# Mutations in a minibinder against a putative DNA-binding domain-containing protein from Niveibacterium

A surface built largely from short helical side chains gives a binder few polar groups to recognize and a good deal of hydrocarbon to cover. This site, on a putative DNA-binding domain-containing protein from Niveibacterium, posed that problem: alanine, valine, leucine and isoleucine lay among a few threonines and charged residues. All structures and binding effects described here were computed, and none was measured.

Target sequence: MNSVDAFAAGLRDISHPAPADLRCWHGGSTARRFAVYRNNRAASLIAGLEDAFPVTRELVGQDCFRALASGFIEAHPPRSPALFEYGDALPDFIGDIDALKPYPYLSDVARLERLRVVAWHAADAQALKPADFAACLADVETLPVLKFRMLPSFALLESDWAVYAIWASHQGDDPMTGVQVDRPETVAVVRPYDDIHLHLFDAGTAALIGALAAGETLGASIALASTTDPEFELGTALTRLIACQCVAAITS

Starting binder: FLDFLKKLLEELERQFADPNVDPQEREIAEELIEVIKERIKALEDAEDDDDDDDDRRRRRRRRRR

Predicted starting complex, target first:
């Protein structure tokens, strides 16, 4: 039985009886030698996943996370020498575990942490300065057909859960204190300089930025935002977008 | 376009005046306000020039002292 099966058995009693993780306590010199080889490789991959998903690990606990990671490694062997790309499938893997379904925010917290790793390794680019941004907006003949190109590190996560609030609470001394997990959030991830920044957006701004990031024109994106959020104001959304340093270029 | 820019300006000025807005966002609003005001002025001057072309009256400009 692998570590995921042992973990699942502890939570739901539906895992197979074969104790793969319990092989560490199984006798036999041949089984021990295979366990040593697997433990060394698995330990390296597990350490990488622990470094990439620290809040997810804190939420489920270290032993649970190691069991989860061991099962993930078995189901998704690495296919690239670039190990920082490893883990793309972990959020969906978590979401498919029946025993974790009482904690539906876990998958999206892992997804937010994955986006932070992706942003860290993304290509460097500079965000438009406010003056350059303003100059593009002042060209009113092209304004409705303008398109925005986001920084390579930019990603947007729409969640039914308070994934930013959860993540942020784990950066301090009192994790989860005061957090209401069932509040939807839209979170942008971006790395304009040396640090990764997370930004919450209201529904209108999220709709605007999401459409722009998907390649829609500014005119179409404003229309979507206005339909999505009756309180949408373009001026507020633009200053927020500029302050977040998400936009690399504006083209027509 | 003029109506759009004036509406955008109104929104930015409301944000600039709001003490609850993040200071960085307020500074950005101020910068955008300056650029948008210049563009509005340029568009309004272009419209006035078209109207003044229809006015055939000679206007003397007195020298200022």
């Amino acid at each position: 039985m692998n570590s995921v099966d042992a973990f699942a058995a502890g939570l739901r009693d539906i895992s197979h009886p074969a104790p793969a993780d319990l092989r560490c306590w199984h006798g036999g010199s041949t089984a021990r030698r295979f366990a040593v080889y697997r433990n060394n490789r698995a330990a390296s991959l597990i350490a990488g996943l622990e470094d990439a998903f620290p809040v997810t690990r804190e939420l489920v606990g270290q032993d649970c996370f190691r069991a989860l990671a061991s099962g993930f490694i078995e189901a998704h062997p690495p296919r690239s020498p670039a190990l920082f790309e490893y883990g793309d499938a972990l959020p969906d893997f978590i979401g498919d575990i029946d025993a974790l379904k009482p904690y539906p925010y876990l998958s999206d917290v892992a997804r937010l942490e994955r986006l932070r790793v992706v942003a860290w390794h993304a290509a460097d680019a500079q965000a438009l300065k406010p003056a350059d941004f303003a100059a593009c907006l002042a060209d009113v003949e092209t304004l409705p057909v303008l398109k925005f190109r986001m920084l390579p590190s930019f990603a947007l996560l729409e969640s039914d859960w308070a994934v930013y609030a959860i993540w942020a609470s784990h950066q301090g001394d009192d994790p989860m204190t005061g957090v209401q997990v069932d509040r939807p959030e839209t979170v942008a991830v971006v790395r304009p300089y040396d640090d990764i920044h997370l930004h919450l957006f209201d529904a209108g701004t999220a709709a605007l930025i999401g459409a722009l990031a998907a390649g829609e024109t500014l005119g179409a994106s404003i229309a979507l935002a206005s339909t999505t959020d009756p309180e949408f104001e373009l001026g507020t959304a633009l200053t927020r977008l500029i302050a977040c340093q998400c936009v690399a270029a504006i083209t027509s | 376009f003029l109506d759009f820019l004036k509406k955008l300006l109104e929104e930015l000025e409301r944000q600039f005046a709001d003490p609850n807005v993040d200071p960085q966002e307020r500074e950005i609003a101020e910068e955008l306000i300056e650029v948008i005001k210049e563009r509005i002025k340029a568009l309004e001057d272009a419209e006035d020039d078209d109207d003044d072309d229809d006015d055939r009256r000679r206007r003397r400009r007195r020298r200022r002292r």

The 65-residue binder met the site with two helices. Each mutant was made from, and compared with, the best design so far. All mutations are in the binder, and residues numbered above 65 belong to the target.

## 1. E25D

E25, in the second helix, lay against target R240 and formed a salt bridge with it. With aspartate there, predicted affinity fell sharply, and no reliable pose emerged. Aspartate keeps the charge but is one methylene shorter, so reach or packing probably mattered, although its lower helix propensity may have contributed.

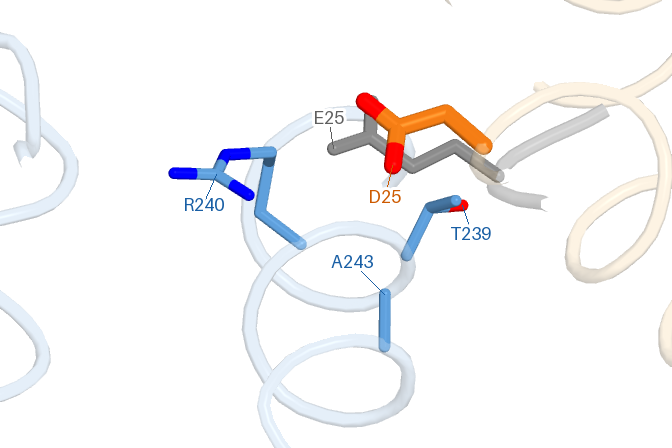
E25D beside target T239, R240 and A243, with the old side chain gray, the new one orange and target residues blue. Throughout, dashed lines are the polar contacts of just the one model drawn; the description keeps to bonds found in a majority of the models.

## 2. E11L + L12R + E25R + I28V

In the first helix, E11 hydrogen-bonded to the target backbone at L234 and G235, despite the nearby negative charge of E233, and L12 covered G235. In the second, E25 paired with R240, and I28 touched T239, I242 and A243.

The combination was expected to hurt badly, and the complex could not be modelled with confidence. Leucine cannot make the side-chain hydrogen bonds of E11, and R25 would face another arginine, but neither effect was isolated.

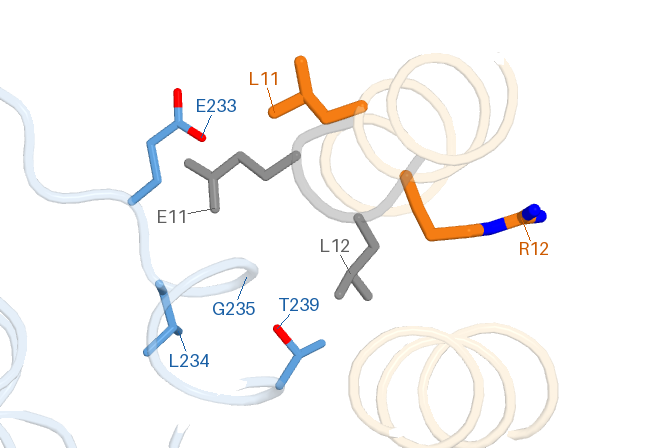
E11L + L12R superimposed beside target E233, L234, G235 and T239.

## 3. L5E + E25D + I28H + A29G

L5, in the first helix, rested on target V140. E25 and I28 held the stretch from T239 to A243, while A29 only grazed T239.

Predicted affinity dropped steeply, leaving the pose uncertain. E25D alone could account for this, though polar groups at two nonpolar contacts and a glycine within a helix may have added to the cost.

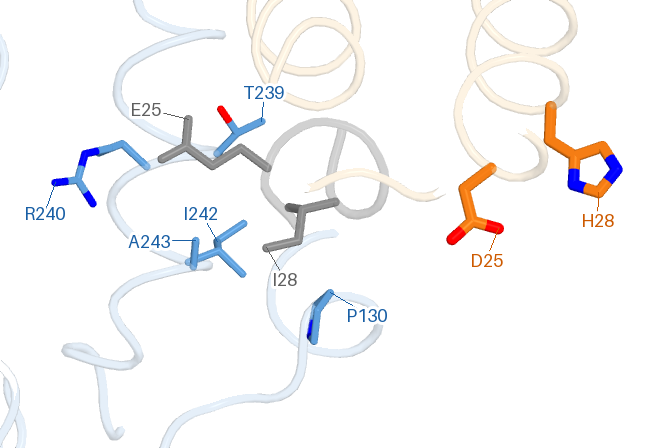
I28H + E25D superimposed beside target P130, T239, R240, I242 and A243.

## 4. R65Q

R65, the binder's last residue, had no lasting contact with the target. Replacing it raised predicted affinity greatly, and the mutation was kept. Q65 made no steady contact either, so the gain, which came with one less positive charge in the tail, had no explanation at the interface.

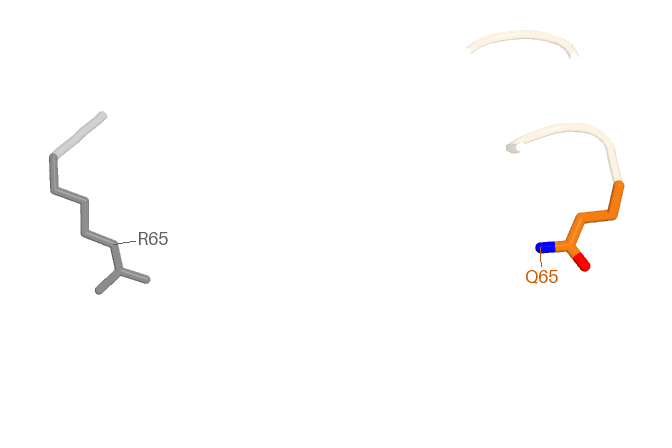
R65Q in superimposed binders, with no target residue close enough to draw.

## 5. L5H + E11I + R14S + R39Y

L5 touched target V140, E11 bound the backbone at L234 and G235, and R14 formed a salt bridge with E233. R39, in the second helix, lay on A138 and hydrogen-bonded to its backbone.

A large fall in predicted affinity followed, with no dependable pose. Removing both polar attachments around E233 was a plausible cause, though it could not be separated from the other mutations.

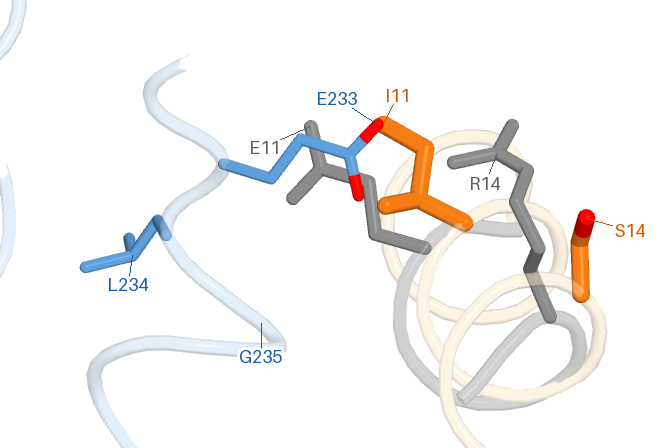
E11I + R14S superimposed beside target E233, L234 and G235.

## 6. R59F + R62Y

Both arginines sat near the far end of the second helix, without steady target contacts. The pair of mutations was expected to help and was carried forward. Neither aromatic ring engaged the target, but binder I36 now touched L137. Any benefit was presumably indirect.

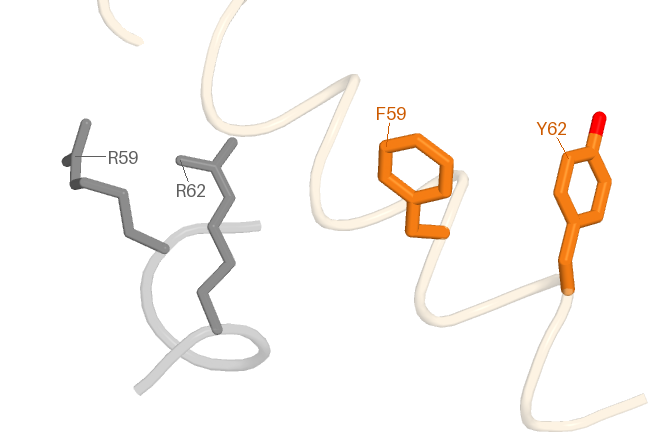
R59F + R62Y in superimposed binders, with no target residue within drawing range.

## 7. F4I + R39I

F4, in the first helix, lay across target L143 and L234, and R39 engaged A138. Predicted affinity fell far, and the binder could not be placed reliably. Isoleucine may have been too short to span the two leucines as the ring did, although the change at position 39 could also have been responsible.

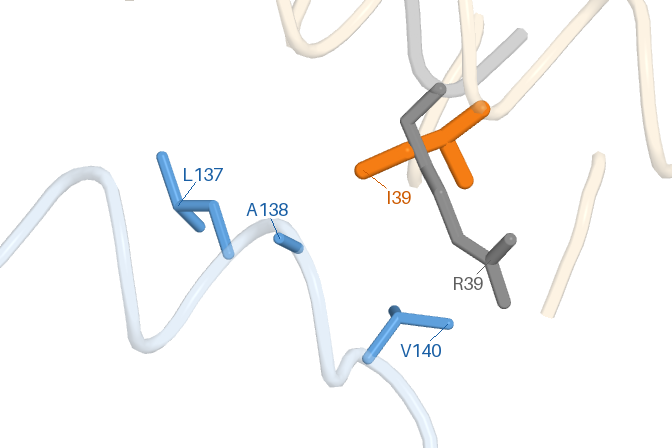
R39I superimposed beside target L137, A138 and V140.

## 8. F1M + Q24T + I28L + A29K

F1, at the binder's N-terminus, touched target V140 and E141. Q24 met A243, I28 covered T239, I242 and A243, and A29 brushed T239.

This mutant was expected to hurt considerably, and its pose was unresolved. Three mutations clustered over one target helix, where altered branching and a long lysine may have spoiled a close fit.

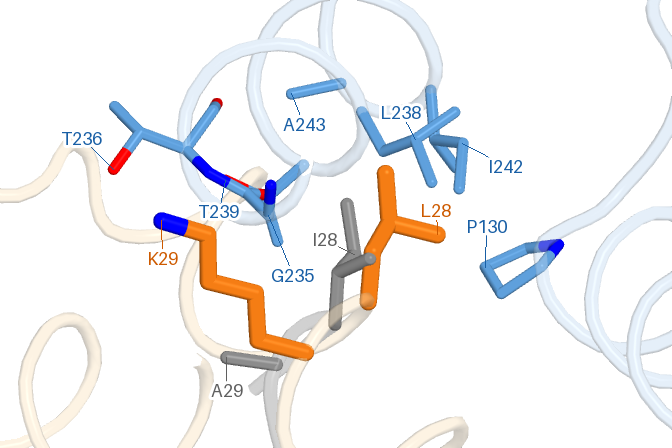
I28L + A29K superimposed beside target P130, T239, I242 and A243.

## 9. L5W + E11W + I28L + L32D

L5 covered target V140, E11 bound the backbone at L234 and G235, and I28 lay over T239, I242 and A243. L32, in the second helix, nestled among A134, L137 and I242.

Predicted affinity collapsed, and no trustworthy pose was found. Burying aspartate in a nonpolar patch is costly and was one likely cause, alongside two bulky tryptophans.

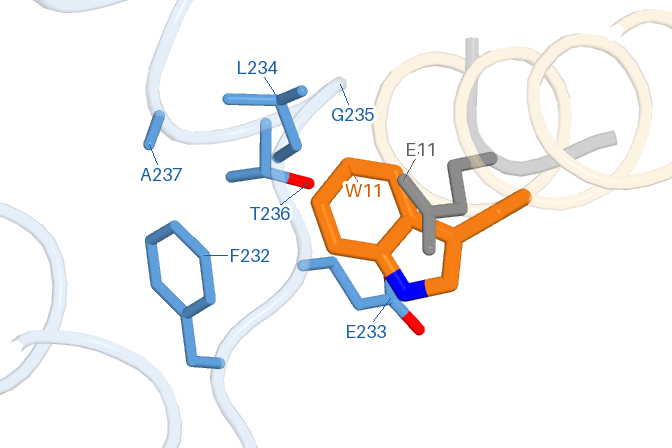
E11W superimposed beside target E233, L234, G235 and T236.

## 10. E11I + R14K + I28E + L32I

E11 and R14 supplied the polar contacts at target E233 to G235, while I28 and L32 shared the nonpolar surface around I242. Together the mutations lowered predicted affinity severely, without a credible pose. Lysine preserved the charge at position 14, so the missing E11 carboxylate and a new one near I242 seemed likelier causes.

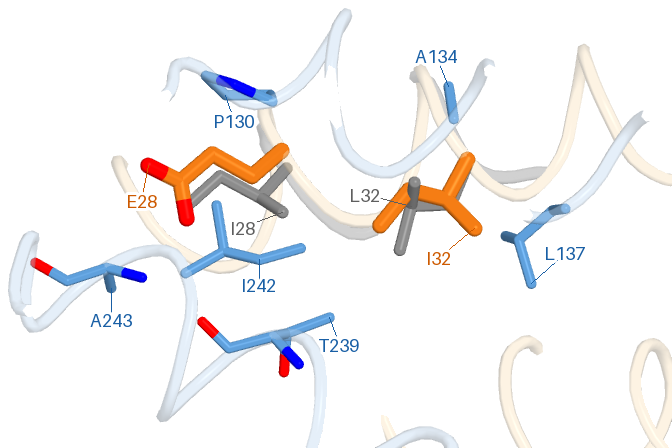
L32I + I28E superimposed beside target P130, A134, L137, T239 and I242.

## 11. L12F

L12 covered target G235, where the absence of a side chain leaves room. Predicted affinity was essentially unchanged, and leucine was retained.

F12 reached T239 as well as G235, and binder Q15 gained contacts with G235 and T236. However, E11 lost its hydrogen bond to L234, and L32 left I242. Gains and losses apparently cancelled.

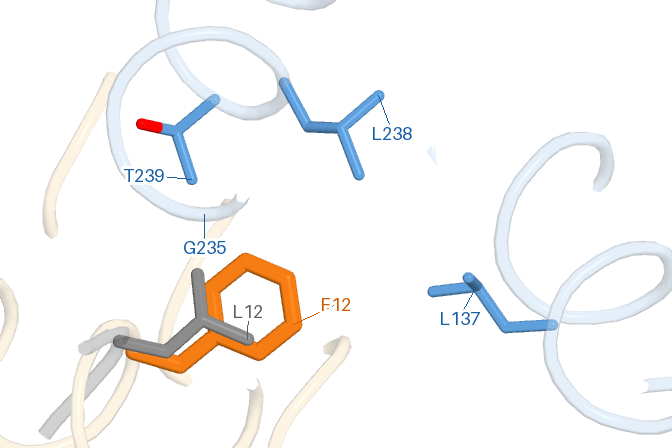
L12F beside target L137, G235, L238 and T239.

## 12. F4Y + L12V + R14E + Q15S

Along the first helix, F4 touched target L143 and L234, L12 covered G235, R14 paired with E233, and Q15 lay against T239 and hydrogen-bonded to it.

The fall in predicted affinity was large, and the binding mode was unclear. E14 would repel E233, and the smaller residues at 12 and 15 would cover less surface. The tyrosine hydroxyl could not be judged separately.

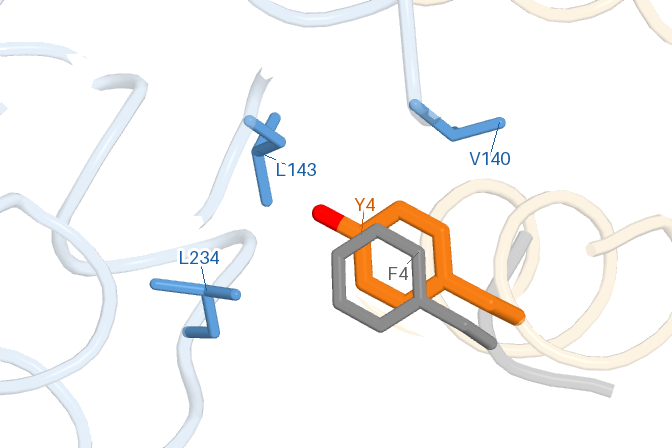
F4Y beside target V140, L143 and L234.

## 13. F1M + Q15L + E31I + R58T

F1 touched target V140 and E141, Q15 hydrogen-bonded to T239, and E31, in the second helix, rested on P130. R58 had no steady partner. Predicted affinity rose, and all four mutations were kept.

M1 retained both contacts, L15 lay on T239 without the hydrogen bond, I31 skimmed P130, A131 and A134, and T58 remained unengaged. E25 no longer packed against R240, and L32 and I36 left L137. Nonpolar side chains at 15 and 31 may be cheaper to shield from water, but the contacts did not clearly explain the gain.

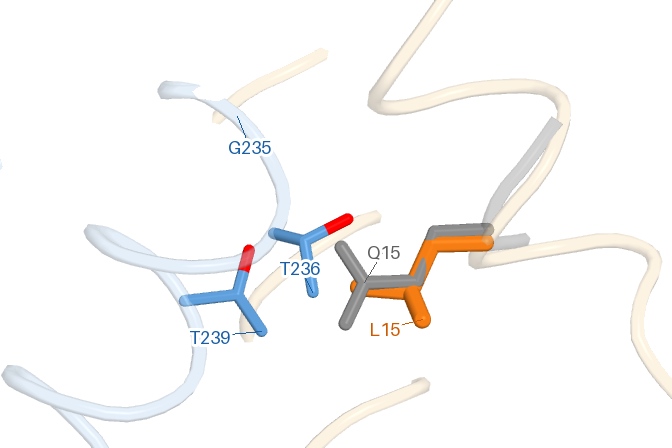
Q15L beside target G235, T236 and T239.

## 14. A29Y

A29 made only glancing contact with target T239. Tyrosine in its place was expected to hurt greatly. The ring did settle on T239, but three other contacts vanished: binder L8 with L234, L15 with T239, and I28 with P130. It probably acted as a wedge where the helices needed to approach the target closely.

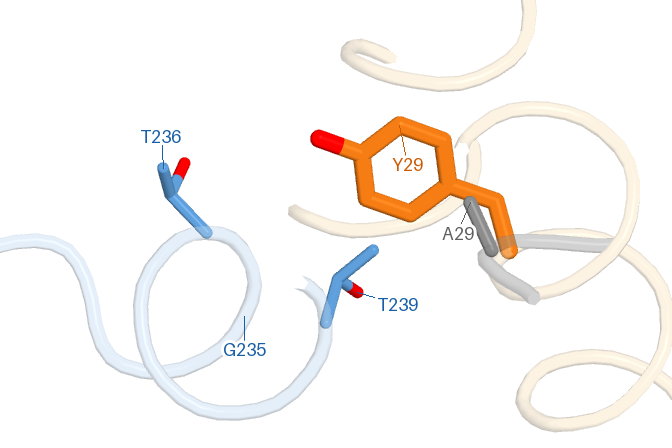
A29Y beside target G235, T236 and T239.

## 15. L5Y + V35A + I36V + R39T

L5 touched target V140, V35 lay on A134 and A138, and I36 had no steady contact. R39 by now formed a salt bridge with E141. A rise in predicted affinity made this mutant the best design so far.

Y5 kept V140 and added a hydrogen bond to the L137 backbone. A35 still touched A134, V36 brushed L137, and T39 grazed L137, A138 and V140 without the salt bridge. Binder L32 gained L137 and L238, and L43 reached V140. Three smaller side chains may have let the second helix sit closer, though no mutation could be credited alone.

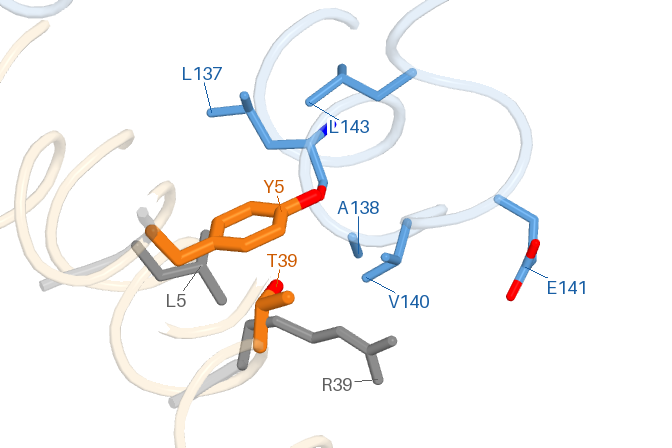
R39T + L5Y beside target L137, A138, V140, E141 and L143.

## 16. Y62W

Y62 had no persistent target contact. With tryptophan, predicted affinity stayed level, and tyrosine was kept. W62 likewise found no partner, consistent with ring size mattering little so far from the interface.

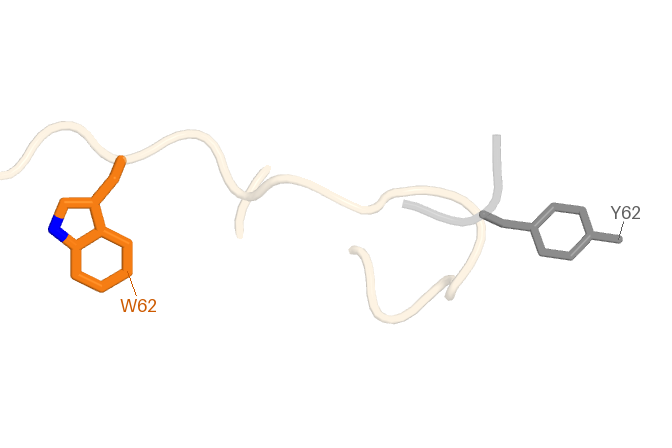
Y62W in superimposed binders, with no target residue near enough to show.

## 17. L32W

L32 sat among target A134, L137, L238 and I242. Enlarging it brought a steep decline in predicted affinity.

W32 exchanged I242 for G235. Binder M1 gained L143 and T39 hydrogen-bonded to the A138 backbone, but L8 lost L234, as it had with A29Y. The indole was probably too large for this space and shifted the binder.

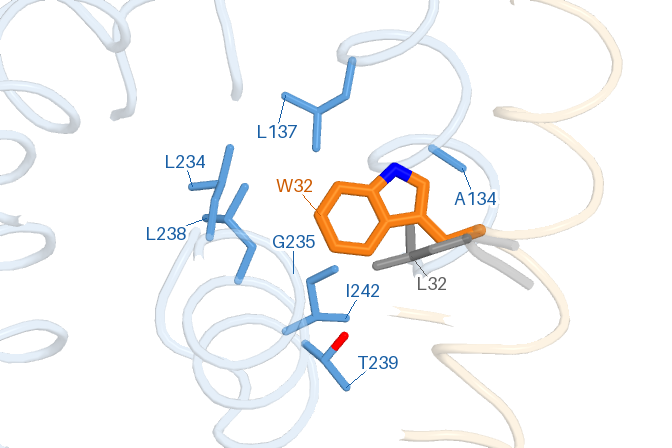
L32W beside target A134, L137, G235, L238 and I242.

## 18. R14K + L15W + A35G + L43I

R14 paired with target E233, L15 covered T239, A35 touched A134, and L43, further along the second helix, met V140. The set was expected to hurt substantially and yielded no convincing pose. Crowding at T239 or a helix loosened by glycine could have been responsible, but neither was tested alone.

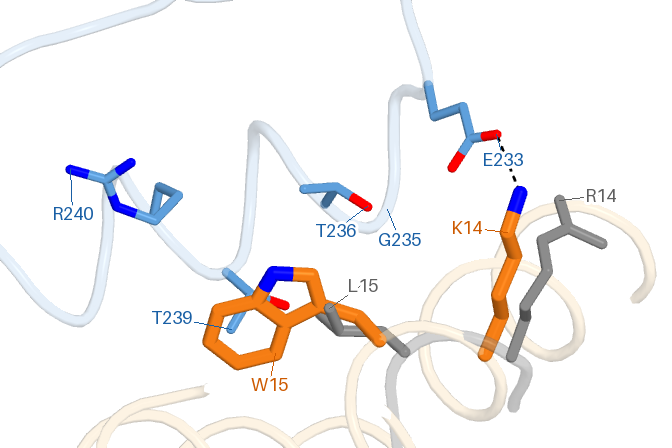
L15W + R14K beside target E233, G235, T236, T239 and R240.

## What the predictions favored

Mutant 15 was the best overall, with a confidently modelled interface and far higher predicted affinity than the starting binder. It carried F1M + L5Y + Q15L + E31I + V35A + I36V + R39T + R58T + R59F + R62Y + R65Q.

Final binder: MLDFYKKLLEELERLFADPNVDPQEREIAEILIEAVKETIKALEDAEDDDDDDDDRRTFRRYRRQ

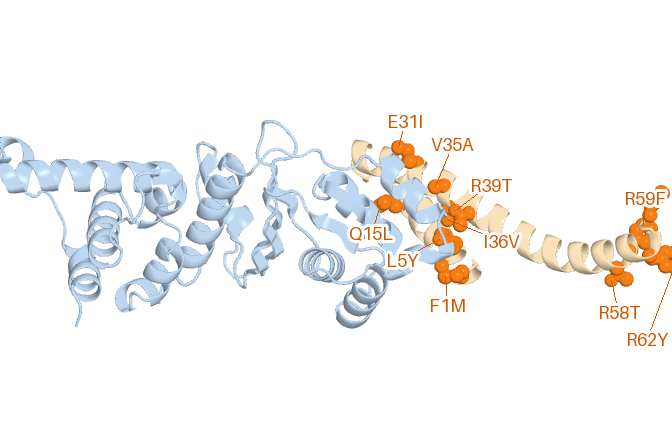
The final complex, with the target pale blue, the binder pale orange and side chains that differ from the start as orange spheres.

The predictions favored a close-fitting nonpolar face. Binder F4 and L8 covered target L234, with F4 also reaching L143, while M1, Y5 and L43 gathered on V140. L15 lay on T239, I28 spanned P130, T239, I242 and A243, and L32 filled the space among A134, L137, L238 and I242. Position 12, over G235, accepted leucine or phenylalanine, and alanine suited positions 29 and 35.

A few polar contacts accompanied this face: E11 with the backbone at L234 and G235, R14 with E233, and Y5 with the L137 backbone. These positions were changed only in combinations, so their individual importance remained uncertain. Glutamate was favored over aspartate at 25, although it finally lay on T239 without its original salt bridge. The tail mutations that were expected to help offered no lesson about contacts.

Single mutants gave the firmest warnings, against shortening E25 and against large rings at 29 or 32. Combined mutants also argued, less decisively, against losing the E11 carboxylate, facing target E233 or R240 with a like charge, and putting acidic residues into the nonpolar contacts at 5, 28 and 32.